The target was a DUF7079 domain-containing protein from Burkholderiaceae.

Target sequence: MGNPIDEKEKERIWATMAEFFVDNEIDYDYHAAKICAYPLQDLKEIFFREVAPVCGPNILTPIPPVWLSFDDEWVVREVKELLSKCRKSPLFRIRHELNVLYFRATLRHIWPEVEQAIKRQKDSGKRD

Starting minibinder: SVEDDFRALARLAIQLIEFIANGGKGDDDDDGSDEDNIREIRYNIYKMASLLPYLLRRYAEENA

Computed backbone of the complex, before any changes:
């Protein structure tokens, strides 16, 4: 699949990935099954560049998380606003890229769980 | 890889330096525009300096 993921698909991916950032016990396989058809590299980029800057503060702030689940429409709106700011401001783009590096470093214990679940769901579709 | 993240940090530092060297991209907005740019430049410098320990820790853990 070399074509870009369309807007509706991205919105579903964003809302699905937000569930990896709640402060409940996370069923990684359940959520990964909804998105495992997409290329892993595309999912990794969406996770760190688009979803983590919006949802990551819920699990990394010193203040207790207030979200037991994220509102899908809120997640979609916040990601769209983030991307719009990146298009408009060179200084915000630098800030955003620094945040991506920050989340790559600080979420290193979360992403392997997501990645392994995605791989498990892709493999469950294989024949013997 | 963590090595790619170190390279990305270096590129971001160069981009910020070039933005500063070119006088910024202030426009004819009110004076808050220039102060906003200075504040964002300071923030970016601070974040670059504070990010390095996180990347070094990641490197050490991935190579332990």
């Amino acid at each position: 699949m070399g074509n870009p993921i369309d807007e509706k698909e991205k919105e579903r991916i964003w809302a699905t990935m937000a569930e990896f950032f709640v402060d409940n016990e996370i069923d990684y396989d359940y959520h990964a099954a909804k998105i495992c058809a997409y290329p892993l590299q595309d999912l990794k980029e969406i996770f760190f560049r688009e979803v983590a800057p919006v949802c990551g503060p819920n699990i990394l702030t010193p203040i207790p998380p207030v979200w037991l689940s994220f509102d899908d429409e809120w997640v979609v709106r916040e990601v769209k606003e983030l991307l719009s700011k990146c298009r408009k401001s060179p200084l915000f783009r630098i800030r955003h890229e620094l945040n991506v590096l920050y989340f790559r470093a600080t979420l290193r214990h979360i992403w392997p769980e997501v990645e392994q679940a995605i791989k498990r769901q892709k493999d469950s579709g294989k024949r013997d | 890889s963590v090595e790619d993240d170190f390279r990305a940090l270096a590129r971001l530092a160069i981009q910020l330096i070039e933005f500063i060297a070119n006088g910024g991209k202030g426009d004819d907005d009110d004076d808050g525009s220039d102060e906003d740019n200075i504040r964002e430049i300071r923030y970016n410098i601070y974040k670059m300096a504070s990010l390095l320990p996180y990347l070094l820790r990641r490197y050490a853990e991935e190579n332990a």

Every structure and outcome described here was predicted computationally, and none was measured.

The first mutant combined A8G, Y54K, R57E and R58N, and the calculation disfavored it. In the starting binder, A8 on helix 1 lay against target L101. On helix 2, Y54 met target Y102 and T106, R58 met target R108, and R57 had no steady partner. The mutant could not be placed reliably, so no single substitution could be blamed.

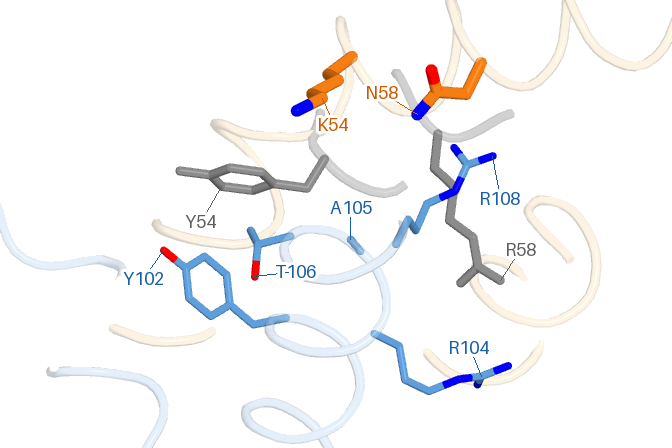
R58N and Y54K near target Y102, T106 and R108, with old side chains in gray, new ones in orange and target residues in blue. Throughout, dashed lines are the polar contacts of just the one model drawn; the discussion ignores those that don't recur across predictions.

A8E, L12W, Q15N and M48A together were strongly disfavored. Binder A8, L12 and M48 had covered a hydrophobic stripe on the target helix, made of I94, L98 and L101, while Q15 grazed I94. No dependable complex emerged. Adding charge and bulk while trimming a methionine plausibly spoiled the fit to that stripe.

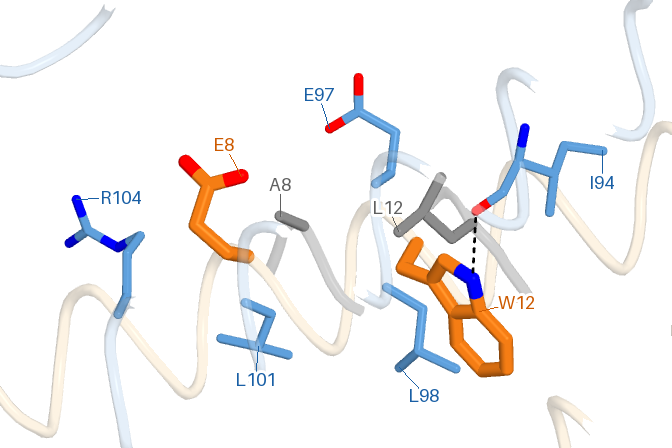
L12W and A8E beside target I94, E97, L98 and L101.

The calculation favored Y54M, which became the parent sequence. Methionine rested on target Y102 and T106, just as tyrosine had. Its flexible, nonpolar side chain may have settled there more easily than a rigid ring, although the unchanged partners did not explain the gain.

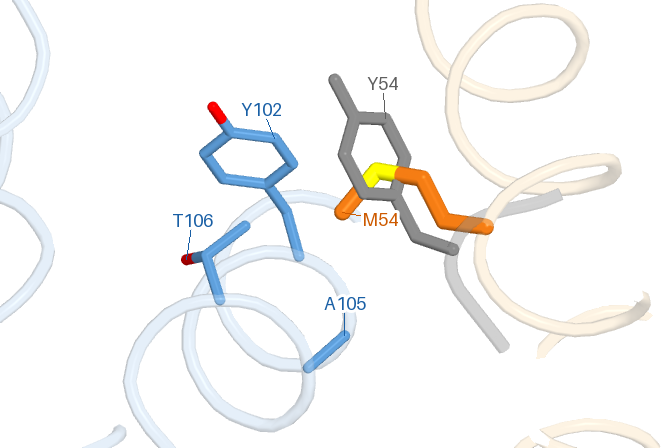
Y54M with target Y102, A105 and T106.

R42E made little difference and was not kept. Neither side chain at this helix 2 position engaged the target steadily. A hydrogen bond from binder K47 to target N99 disappeared at no evident cost.

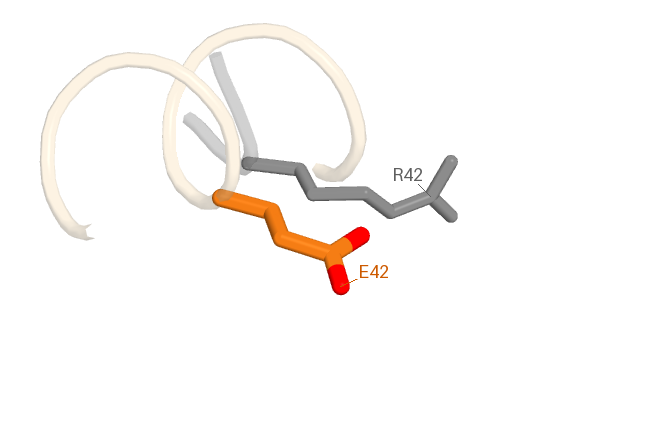
R42E, with no target residue close enough to draw.

A mutant carrying L12Y, E40Y, Y43E and the reversion M54Y was heavily disfavored. In the parent sequence, L12 sat on target I94, E97 and L98, while E40 formed a salt bridge with target R95 and Y43 leaned on the same arginine. The mutant had no trustworthy binding geometry. It removed the charge at position 40 and undid a helpful substitution at 54, but the four effects could not be separated.

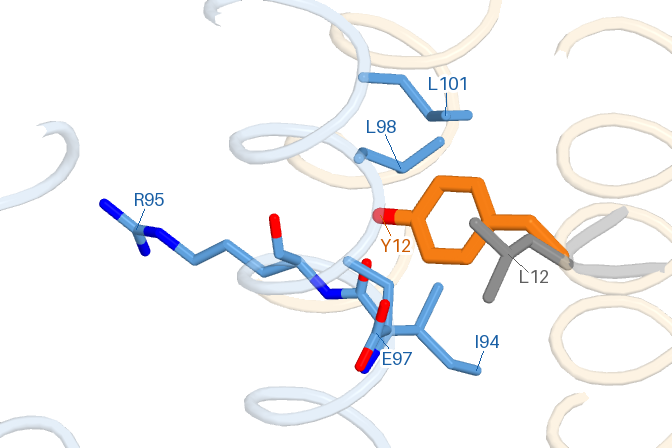
L12Y near target I94, E97 and L98, with the mutant laid onto the parent's pose.

D5N alone was strongly disfavored by the calculation. Binder D5, early in helix 1, had touched target L101 and formed a salt bridge with R104; with asparagine, the binder's placement became uncertain. The two side chains are close in size and shape, so the negative charge was probably what mattered.

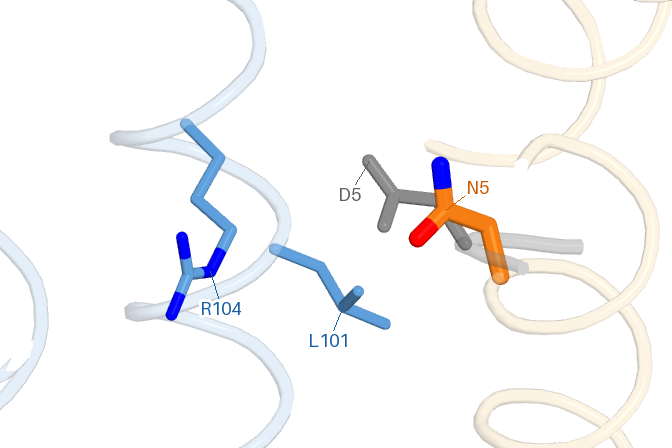
D5N beside target L101 and R104.

The combination of F19Y, Y43H, K47R and E62F was disfavored. Binder Y19 held target L91 but not P90, H43 no longer reached target R95, and R47 traded target L98 for Y102 while still hydrogen-bonding to N99. Position 62 stayed out of contact. The whole binder shifted, gaining some packing on target L91, F92 and L101 but losing the contact of D5 with L101 and those of E40 with L91 and R95. The looser hold on R95 may have contributed.

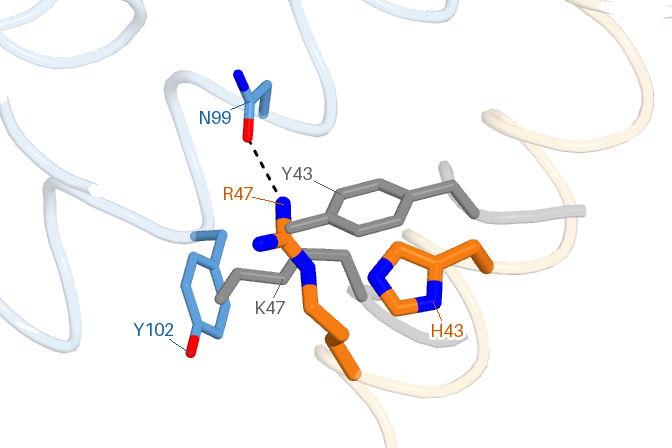
K47R and Y43H with target N99 and Y102, the parent binder laid onto the mutant's pose.

Next came D5E, L9Y, E40I and E62V, which the calculation disfavored. Binder E5 still touched target L101 but did not pair with R104, suggesting that side-chain length mattered there as well as charge. I40 lay against target L91, F92 and R95 but could not form a salt bridge. Y9 only brushed L101, and V62 had no partner. Losing both ion pairs was a plausible cause, though not an isolated one.

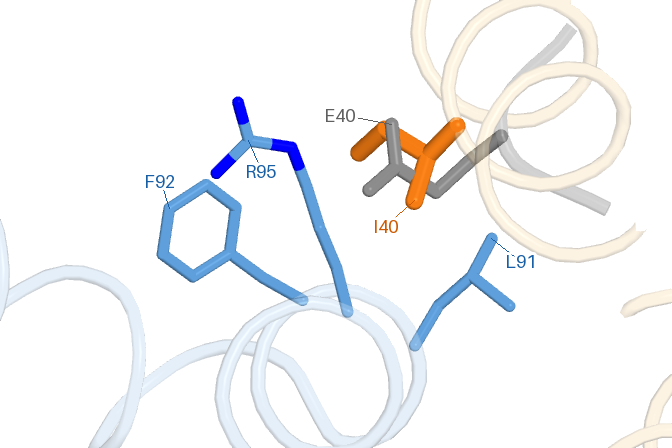
E40I among target L91, F92 and R95.

On its own, L9V was disfavored. The binder's leucine had skimmed target L98 and L101, whereas valine skimmed only L101, and binder D5 lost its packing on that residue. Valine is shorter and less suited to helices, so it may have unsettled this stretch of helix 1.

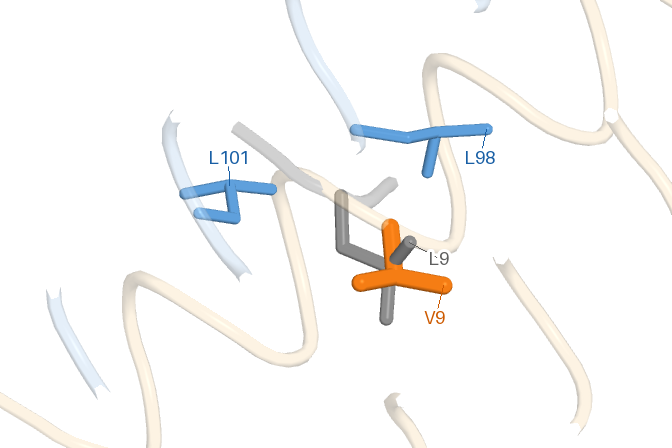
L9V near target L98 and L101.

Y46R was favored by the calculation and joined Y54M in the parent sequence. Neither tyrosine nor arginine made a persistent target contact from this helix 2 position, so the contacts left the improvement unexplained.

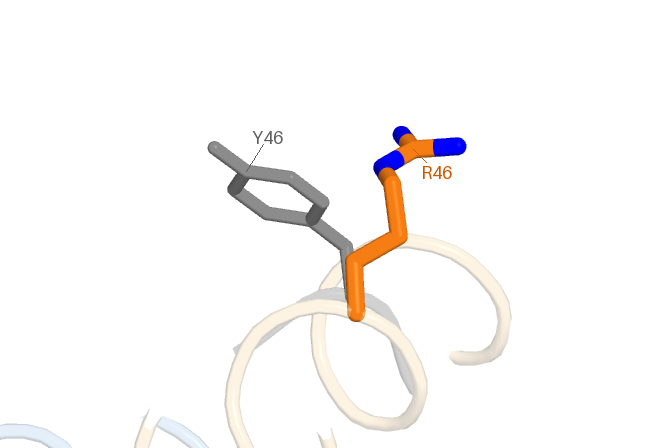
Y46R, with no target residue within drawing range.

With N44I, the result was a disfavored mutant. Binder N44, midway along helix 2, had hydrogen-bonded to the backbone of target L91 and R95 while lying against R95 and L98. Isoleucine extended the packing to L91 and I94, but its side chain cannot make those bonds. Broader nonpolar contact apparently did not replace a directional polar anchor.

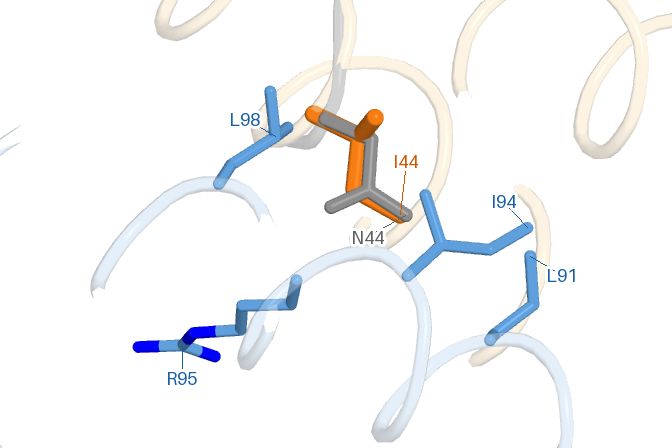
N44I with target L91, I94, R95 and L98.

K47M left the calculation indifferent, and the parent sequence stood. Methionine contacted target L98 and Y102, as lysine did in this background. That suggested the lysine had been serving mainly through its hydrocarbon stem.

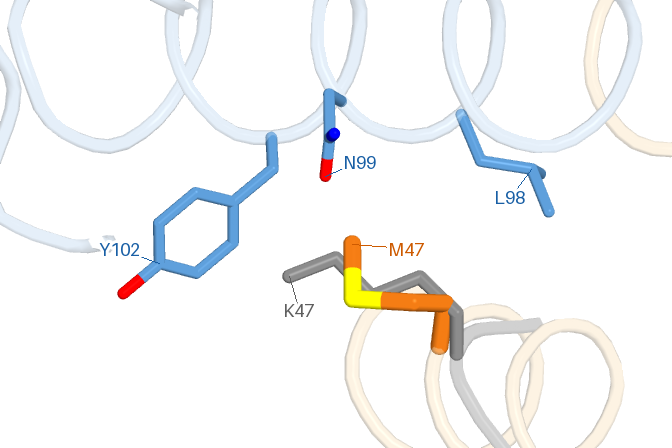
K47M beside target L98, N99 and Y102.

When F19Y, Y43I, K47M and S50I were made together, the mutant was favored, and all four entered the parent sequence. Binder Y19 added target P90 to its contact with L91, and I43 stayed on R95. M47 now spanned target loop residues I59 and L60 and helix residues R95, L98 and N99, while I50 reached I59 where serine had had no steady partner. Extending the hydrophobic interface to the loop was a likely benefit. The credit belonged to the set, however, since K47M alone had been neutral and F19Y had also appeared in a disfavored mutant.

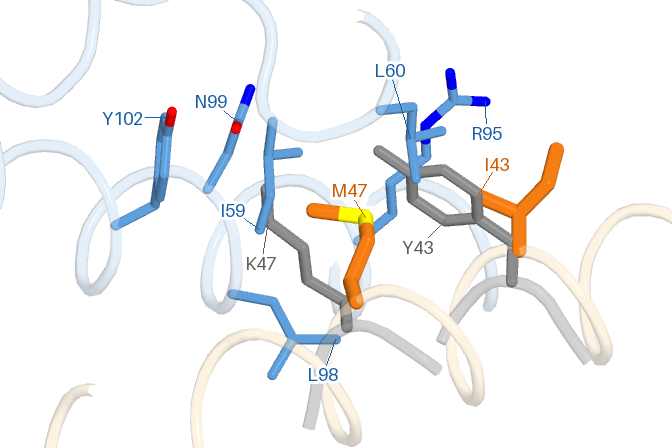
K47M and Y43I with target I59, L60, R95, L98 and N99.

L12R was neither favored nor disfavored, so leucine stayed. Arginine gave up target I94 but remained against E97 and L98. Its long aliphatic stem may have stood in for leucine, with the nearby target glutamate making the charge tolerable, although no salt bridge appeared.

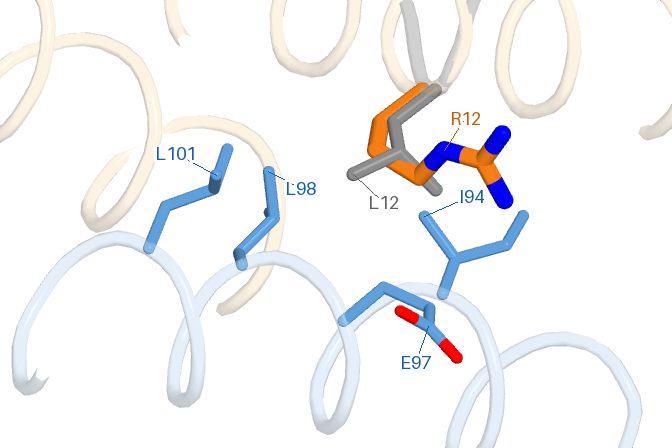
L12R near target I94, E97 and L98.

The calculation strongly disfavored M47W. Tryptophan kept target L98 and N99 and picked up Y102, but lost I59, L60 and R95. Binder I50 also switched from target I59 to Y102. The large, rigid ring seemed unable to fit where methionine had linked the target's loop and helix.

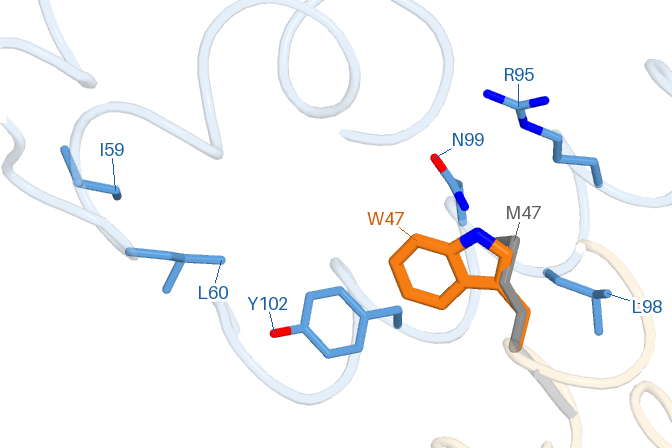
M47W with target I59, L60, L98, N99 and Y102.

D5N, L16F, N44G and R58K gave a sharply disfavored mutant. Binder N5 lacked the salt bridge to target R104, and G44 lost the backbone hydrogen bonds, retaining only a faint contact with L98. K58 put its positive charge near target R108. F16 pressed more fully on target L91 and I94 than leucine had, without rescuing the set. The earlier single substitutions made positions 5 and 44 the leading suspects.

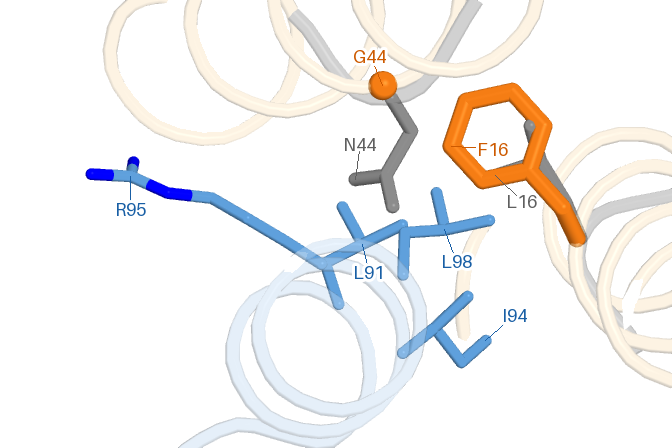
N44G and L16F beside target L91, I94, R95 and L98.

K25Y, in the loop between the binder's helices, was essentially neutral and was not carried forward. Neither residue had a lasting target contact, and new packing between binder R58 and target R108 brought no clear advantage.

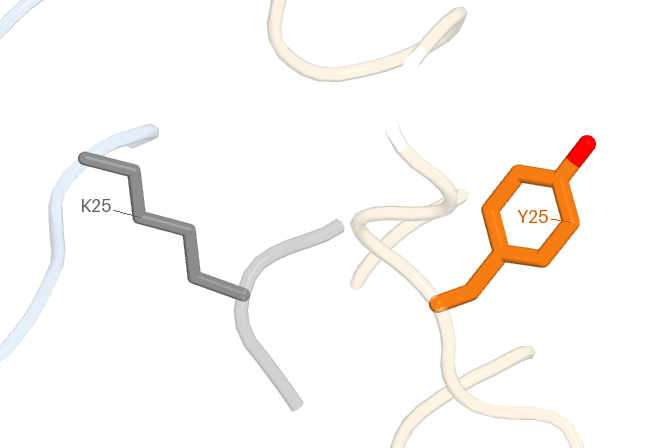
K25Y, with the parent binder laid onto the mutant's pose and no target residue near enough to draw.

The set D5E, N44Y, R46F and M47E was strongly disfavored. In the parent sequence, D5 paired with target R104, N44 bonded to the target backbone, R46 by now rested on target L60, and M47 joined loop to helix. The mutant found no reliable arrangement on the target. A bulky ring at 44 and a carboxylate in the largely nonpolar site at 47 were plausible liabilities, but neither was tested alone.

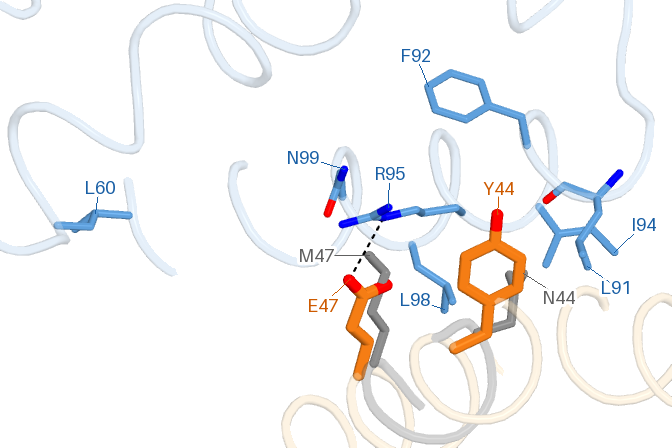
N44Y and M47E with target L60, L91, R95 and L98.

The best design overall carried F19Y, Y43I, Y46R, K47M, S50I and Y54M. The calculation favored it over the start by a wide margin and predicted its interface with confidence.

Final sequence: SVEDDFRALARLAIQLIEYIANGGKGDDDDDGSDEDNIREIRINIRMMAILLPMLLRRYAEENA

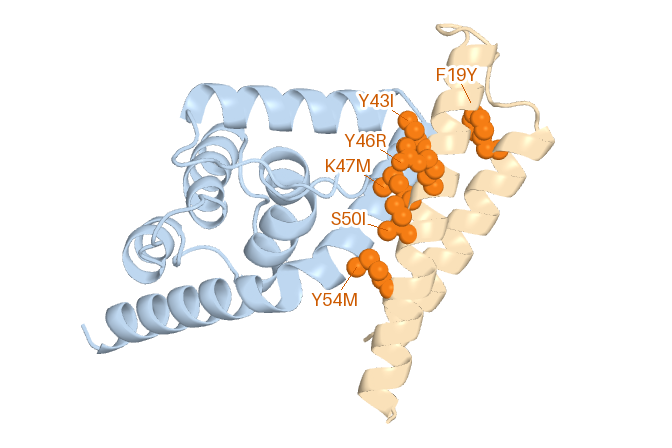
The whole final complex, with the target in pale blue, the binder in pale orange and side chains that differ from the start as orange spheres.

The predictions favored a binder that covered the target's hydrophobic helix face. Binder Y19 and I41 lay on target L91, L12 on I94 and L98, M48 on L98, the small A8 on L101, and L51 across L98, L101 and Y102. Methionine was preferred to tyrosine at binder position 54, against target Y102. The best design also reached target loop residues I59 and L60 through a flexible M47, the aliphatic I50 and L51, and R46.

Among polar residues, the predictions favored aspartate at binder position 5, paired with target R104, and asparagine at 44, bonded to the backbone of target L91 and R95. The salt bridge from binder E40 to target R95 also looked worth keeping, though E40 was changed only in combinations. The substitutions to avoid for predicted binding were those that neutralized D5, traded the hydrogen bonds of N44 for nonpolar packing, shortened L9 to valine or put tryptophan at 47. Binder positions 25 and 42, away from the interface, tolerated the changes tried, and position 12 accepted arginine.